Researcher: The target is a type II toxin-antitoxin system death-on-curing family toxin from Companilactobacillus.

Target sequence: MTKNIKYLSAKEIAIINLGIVGDRHRIKFPNKLEIVETIPKSDFFGKEMYDTIAKKAGILFIKLINLHCFDDGNKRTALISLDMFLDRNGFIINLSESELAEFAIRIAKTDERNLSYDEIYRYIEKNIIYKTFS

Starting nanobody, numbered sequentially along the chain: QVQLVESGGGLVQAGGSLRLSCAASGSISNIIMMGWYRQAPGKQRELVAVIISRTAKTYADSVEGRSTISSDNAKNTVYLQLSSLKPEDTAVYYCNAYVPSEEDPSDIEEYWGQGTQVTVSS

In silico complex, binder last:
Amino acid sequence: MTKNIKYLSAKEIAIINLGIVGDRHRIKFPNKLEIVETIPKSDFFGKEMYDTIAKKAGILFIKLINLHCFDDGNKRTALISLDMFLDRNGFIINLSESELAEFAIRIAKTDERNLSYDEIYRYIEKNIIYKTFS
Amino acid sequence: QVQLVESGGGLVQAGGSLRLSCAASGSISNIIMMGWYRQAPGKQRELVAVIISRTAKTYADSVEGRSTISSDNAKNTVYLQLSSLKPEDTAVYYCNAYVPSEEDPSDIEEYWGQGTQVTVSS
């Protein structure tokens, strides 16, 4: 049930970084930013690799933190991109700013080989709520 | 087509305050980012403050602590409250918005207002 997902483009993510760092905005690795755009959509032989909103949000967030696409503001760009992705798909993350910052720092300080991706996805899943009541 | 209309500029004494407004109208579906840039005579245009999505806010160092950006999402309007104004805040202030295209939402269109003059006298 991942139809009609509204993804962030590399251009949108770059605009977010521009908004965060202003004149210090610079795409350090354009090819890595393209990977960030495409990885939440990834599939093998017609089966999605990230088949829930939480998994799609999670891999977007992890890769923005770890690939260092920009000269500056990579963690803050990841946080705002996570929020925008969830919001555009009808969700709010129910975590305080300090909890979100700690989450980003833990991912950034963990060697990617040692990350538990499934734990990160479950953490997001546990902490998102629908934003509309009608 | 999207139109941005600024208001609230004018002449103010140093130490005073101003509130700028920018209303977006036209074919708007989801504004990604709205905010304010300024350009003083002989200087490059610089970011002042932006709001991304509904909650994330960024301020230039030169106005941090003296400015507040806010939004009224029902009216597609962004406000910039400037306080403790200094002569160096004198500039044309431009509203800016990034909006997904109606025909292709992956295509992002950039819009600018005509600008509003802020003049701070000493």
């Amino acid at each position: 049930m991942t139809k009609n997902i509204k993804y962030l483009s590399a251009k949108e993510i770059a605009i977010i970084n521009l908004g965060i760092v202003g004149d210090r905005h610079r795409i350090k690795f354009p090819n890595k930013l393209e990977i960030v755009e495409t990885i939440p959509k990834s599939d093998f032989f017609g089966k999605e690799m990230y088949d829930t909103i939480a998994k799609k949000a999670g891999i977007l967030f992890i890769k923005l933190i770890n690939l260092h696409c920009f000269d500056d503001g990579n963690k803050r760009t990841a946080l705002i991109s996570l929020d925008m992705f969830l919001d555009r798909n009808g969700f709010i993350i129910n975590l305080s700013e300090s909890e979100l910052a700690e989450f980003a720092i833990r991912i950034a300080k963990t060697d990617e080989r040692n990350l538990s991706y499934d734990e990160i996805y479950r953490y997001i899943e546990k902490n998102i709520i629908y934003k509309t009541f009608s | 087509q999207v139109q941005l209309v600024e208001s609230g500029g004018g002449l103010v004494q140093a130490g005073g305050s101003l509130r700028l407004s920018c209303a977006a109208s036209g074919s708007i579906s989801n504004i990604i980012m709205m905010g304010w840039y300024r350009q003083a005579p002989g200087k490059q245009r610089e970011l002042v403050a932006v709001i991304i999505s509904r909650t994330a806010k960024t301020y230039a160092d030169s106005v941090e602590g003296r400015s507040t950006i806010s939004s009224d999402n029902a009216k597609n309007t962004v406000y910039l409250q400037l306080s403790s104004l200094k002569p160096e805040d004198t500039a044309v202030y431009y509203c800016n918005a990034y909006v997904p295209s109606e025909e292709d939402p992956s295509d992002i269109e950039e819009y600018w207002g005509q600008g509003t003059q802020v003049t701070v006298s000493s």

Modeller: All the structures and outcomes here are computed predictions, and none has been tested by experiment.

Researcher: What happens with Ile52→Leu in the binder's CDR2 and Tyr98→Lys in its CDR3?

Modeller: The starting design has no reliable placement on the target, so neither original residue has contacts to describe. The calculation disfavors this variant. Its placement is also uncertain, leaving no structural explanation, and the start remains the running best.

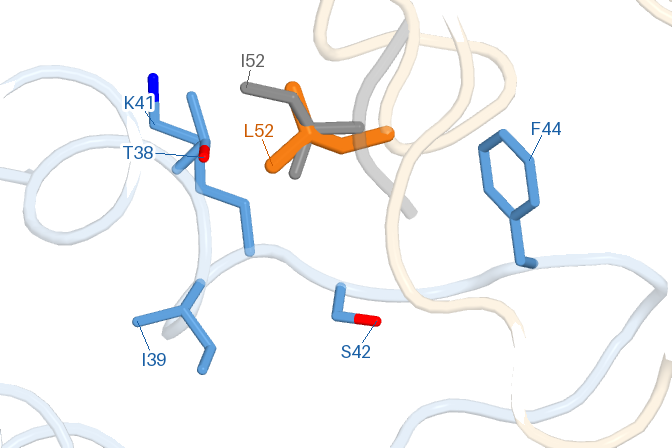
Ile52→Leu, with the old binder laid onto the new pose, shows the old side chain in gray, the new in orange, and target Thr38, Ile39, Lys41, Ser42 and Phe44 in blue. In every panel, a dashed line is a polar contact in that particular model; only those that persist from model to model count as bonds in the text.

Researcher: And Thr55→Asn in CDR2 with Tyr98→Trp?

Modeller: Again there are no trustworthy contacts to begin from. This pair is disfavored and dropped. The binder still has no dependable pose, so I cannot say which mutation is responsible.

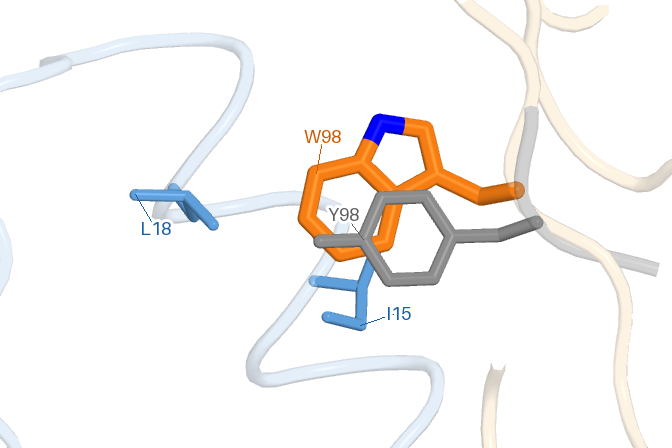
Tyr98→Trp is shown with target Ile15 and Leu18.

Researcher: What about Met33→Thr in CDR1?

Modeller: What Met33 touches is unknown. The variant is favored by the calculation and becomes the running best. The binder now takes a credible position, with Thr33 against Ile15 on a target helix. Threonine's short, branched side chain may suit that surface better than flexible methionine.

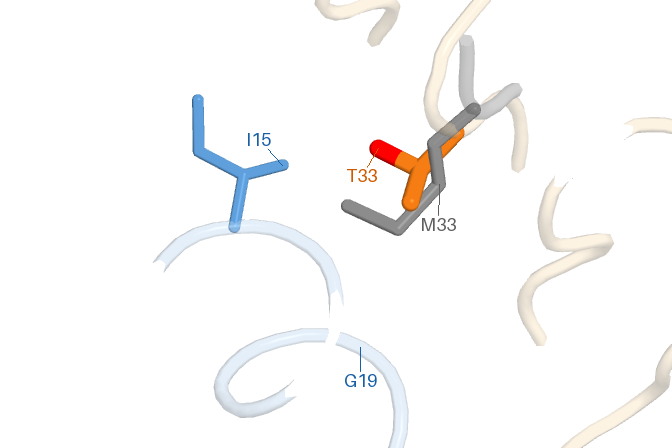
Met33→Thr is shown with target Ile15 and Gly19.

Researcher: How do Ser53→His in CDR2 and Ser106→Glu in CDR3 fare?

Modeller: Ser53 rests on target Met84, while Ser106 only grazes target Ser9 and Lys11. The calculation favors the pair, and both carry forward. His53 lies against target Asp83, Met84 and Asp87, whereas Glu106 just brushes Lys11. Binder Arg54 gains a salt bridge to Asp87, and binder Thr55 loses its hydrogen bond to Asp83. Histidine's broader coverage is a plausible reason, though the two mutations are not separated.

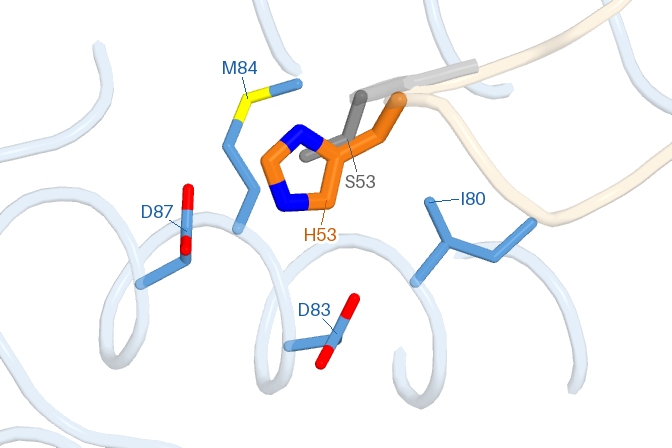
Ser53→His is shown with target Ile80, Asp83, Met84 and Asp87.

Researcher: What does Ile108→Phe in CDR3 do?

Modeller: Ile108 sits against target Lys11, Glu12 and Ile15. Phenylalanine is strongly disfavored, and the binder can no longer be placed reliably. The rigid ring is probably too bulky for this spot on the helix.

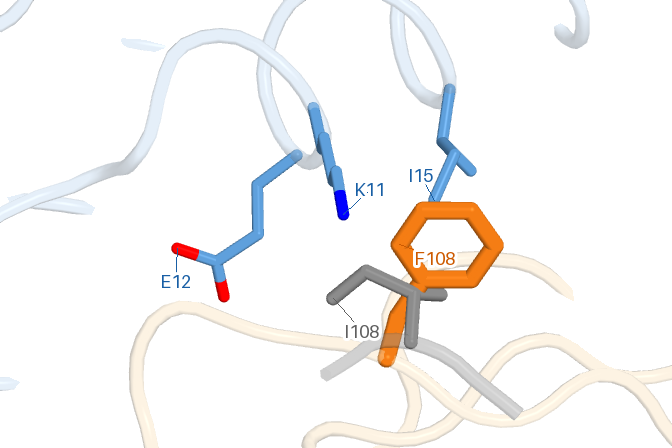
Ile108→Phe is shown with target Lys11, Glu12 and Ile15.

Researcher: And Ile108→Val?

Modeller: Starting from the same isoleucine contacts, this mutation is favored and joins the running best. Val108 keeps target Lys11 and Glu12 but lets go of Ile15. Nearby, binder Pro100 meets Glu12, and binder Asp107 forms a salt bridge with Lys11. A smaller side chain may let the loop settle closer.

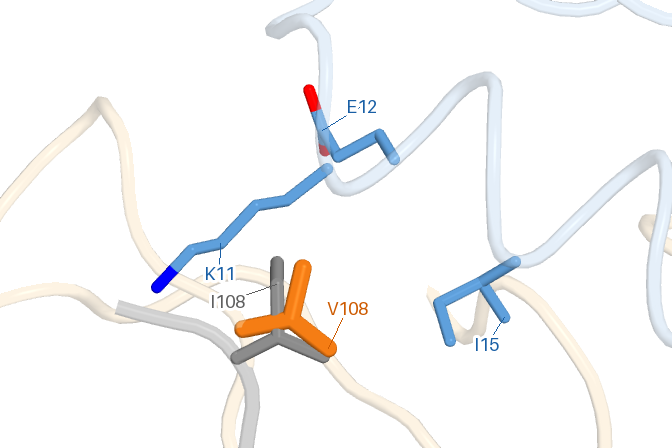
Ile108→Val is shown with target Lys11, Glu12 and Ile15.

Researcher: What comes of Ile52→Phe with Thr58→Ser, both in CDR2?

Modeller: Ile52 contacts target Ile16, Gly19, Ile20 and Ile80, and Thr58 hydrogen-bonds to the backbone of Gly19. The calculation favors this variant, making it the running best. Phe52 covers the same patch, while Ser58 bonds to the backbones of both Gly19 and Ile20. Binder framework residue Leu47 now meets target Gly19 and Gly22, although binder Ala56 leaves Ile80 and Pro100 leaves Glu12. The ring may fill the hydrophobic patch more fully, but either mutation could contribute.

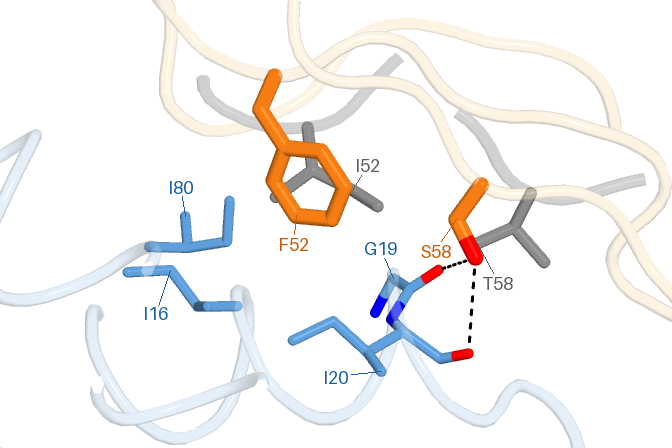
Ile52→Phe and Thr58→Ser are shown with target Ile16, Gly19, Ile20 and Ile80.

Researcher: What about Thr33→Phe?

Modeller: By now Thr33 makes only glancing contact with target Ile15. The calculation is essentially indifferent, so threonine stays. Phe33 lies against Ile15 and Gly19, and binder Pro100 regains target Glu12, without evident benefit. There seems to be room here, so size alone is unlikely to explain the earlier preference over methionine.

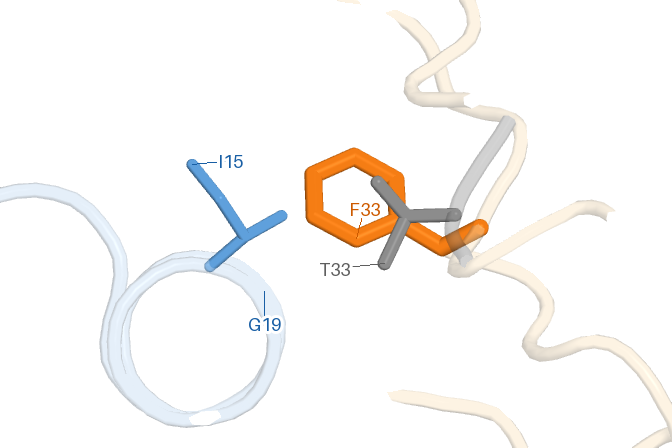
Thr33→Phe is shown with target Ile15 and Gly19.

Researcher: And Ile32→Pro in CDR1 together with Phe52→Leu?

Modeller: Ile32 touches target Glu12, Ile15 and Met84, and Phe52 covers Ile16, Gly19, Ile20 and Ile80. The pair is heavily disfavored, and no dependable pose remains. Proline could distort CDR1 and leucine could underfill the patch, but their effects cannot be told apart.

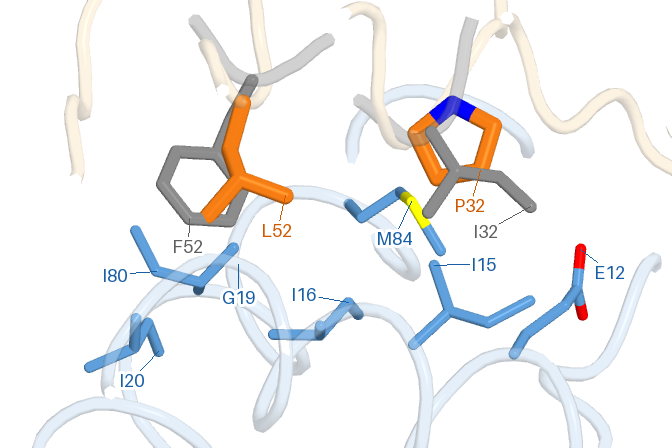
Ile32→Pro and Phe52→Leu are shown with target Glu12, Ile15, Ile16, Gly19, Ile20, Ile80 and Met84.

Researcher: How does Ser58→Ala fare?

Modeller: Ser58 hydrogen-bonds to the target backbone at Gly19 and Ile20. Alanine is neither favored nor disfavored, and serine is kept. Lacking a hydroxyl, Ala58 only skims those residues, which suggests the hydrogen bonds add little, perhaps because water can satisfy the same groups.

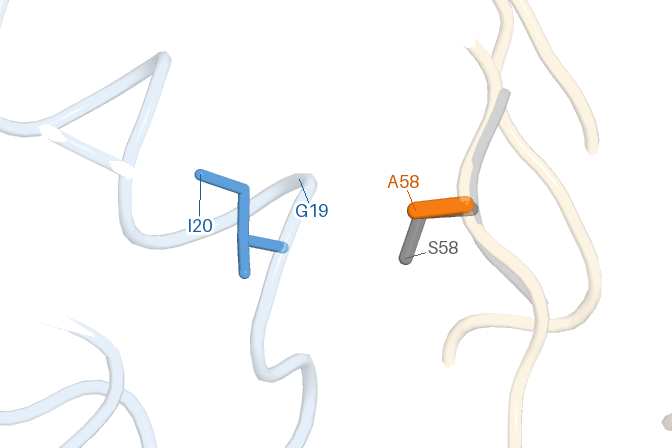
Ser58→Ala is shown with target Gly19 and Ile20.

Researcher: What happens with Val50→Ile in CDR2?

Modeller: Val50 sits against target Gly19. The calculation strongly disfavors isoleucine, so valine stays. Ile50 touches the same glycine, and the contacts alone do not explain the result. Since glycine allows a very close approach to the helix, there may be no space for an added methyl group.

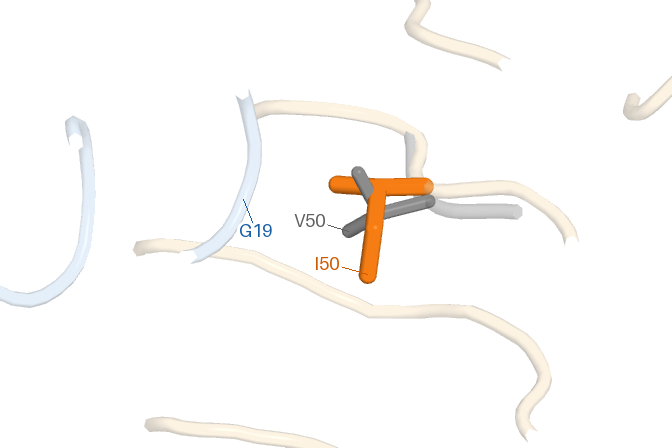
Val50→Ile is shown with target Gly19.

Researcher: And Ile32→Val with Glu106→Lys?

Modeller: Ile32 contacts target Glu12, Ile15 and Met84, while Glu106 now lies near target Glu37, another negative charge. The variant comes out about level with the running best and is not adopted. Val32 loses Met84, and Lys106 forms a salt bridge with Glu37. Better charge pairing may offset lost packing, or both changes may matter little.

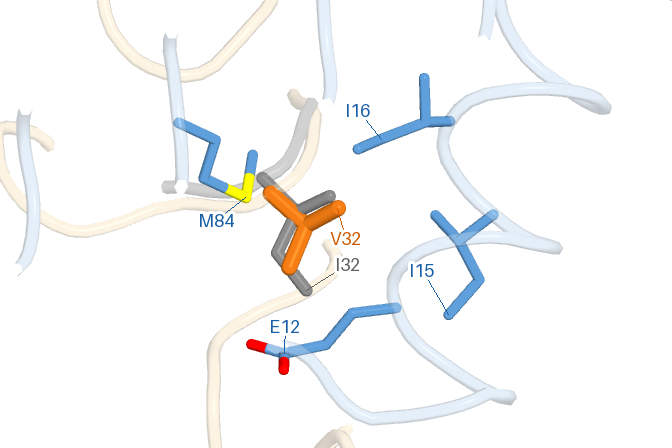
Ile32→Val is shown with target Glu12, Ile15, Ile16 and Met84.

Researcher: What does Tyr98→Asp do?

Modeller: Tyr98 lies across target Ile15 and Leu18. Aspartate is disfavored by a wide margin. It keeps Ile15 but loses Leu18, and the likely cost is trading a broad ring for a short, charged group beside hydrophobic side chains.

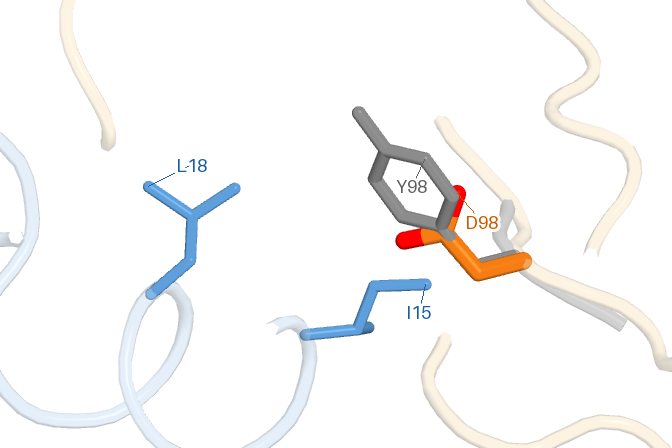
Tyr98→Asp is shown with target Ile15 and Leu18.

Researcher: What about Phe52→Val with Val108→Thr?

Modeller: Phe52 covers target Ile16, Gly19, Ile20 and Ile80, and Val108 meets Lys11 and Glu12. The calculation heavily disfavors the combination. Val52 reaches only Ile16 and Gly19, while Thr108 touches Lys11 and Ile15. Binder Ala56 regains Ile80, but Leu47 loses target Gly19 and Gly22, and Tyr98 loses target Leu18. Reduced hydrophobic packing is a likely cause, though neither mutation can be blamed alone.

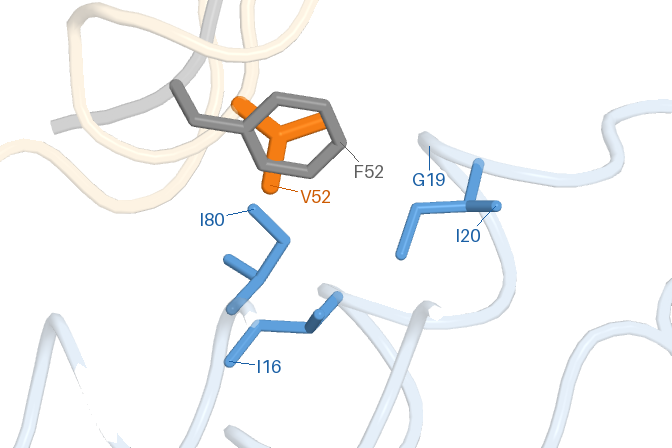
Phe52→Val is shown with target Ile16, Gly19, Ile20 and Ile80.

Researcher: And Phe52→Leu with Tyr98→Val?

Modeller: Phe52 starts on that same patch, and Tyr98 on target Ile15 and Leu18. This variant is also strongly disfavored. Leu52 loses target Ile20, and Val98 loses Leu18. Binder Thr33 settles onto Ile15, but His53 gives up a hydrogen bond to target Asp83, and Arg54 its packing against Asp87. Removing both rings probably loosens the wider interface.

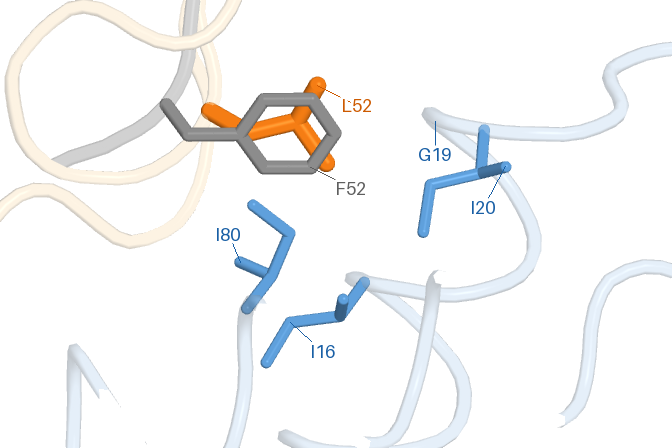
Phe52→Leu is shown with target Ile16, Gly19, Ile20 and Ile80.

Researcher: Which design is best overall?

Modeller: The one carrying Met33→Thr, Ile52→Phe, Ser53→His, Thr58→Ser, Ser106→Glu and Ile108→Val. The calculation strongly favors it over the start, and its interface is predicted with confidence.

Its sequence: QVQLVESGGGLVQAGGSLRLSCAASGSISNIITMGWYRQAPGKQRELVAVIFHRTAKSYADSVEGRSTISSDNAKNTVYLQLSSLKPEDTAVYYCNAYVPSEEDPEDVEEYWGQGTQVTVSS

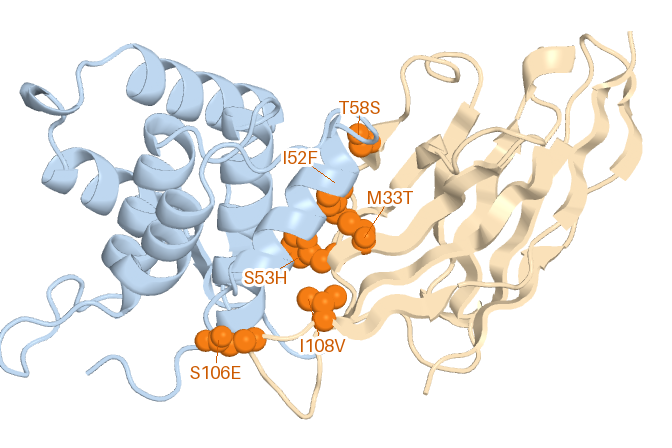
The whole final complex shows the target in pale blue and the binder in pale orange, with side chains that differ from the start as orange spheres.

Researcher: What does this target want from a binder?

Modeller: The predictions favor close hydrophobic cover of the target helix from Ile15 to Ile20, along with nearby Ile80 and Met84. On the binder, that means aliphatic Ile32, aromatic Phe52 and Tyr98, and compact Val50 against target Gly19, with framework Leu47 alongside. The case for a ring at 52 rests only on paired mutations.

Around that core, the favored design matches the target's charged residues. His53 hydrogen-bonds to target Asp83, Arg54 forms a salt bridge with Asp83 and leans on Asp87, and Asp107 pairs with target Lys11, next to a small Val108. Binder positions 33 and 58 look more forgiving, accepting phenylalanine and alanine respectively, and a salt bridge from 106 brings no net gain when combined with Val32.

The predictions argue against extra bulk at 50 or 108 and against aspartate at 98. Less certainly, because these come in pairs, they also disfavor proline at 32 and leucine or valine at 52.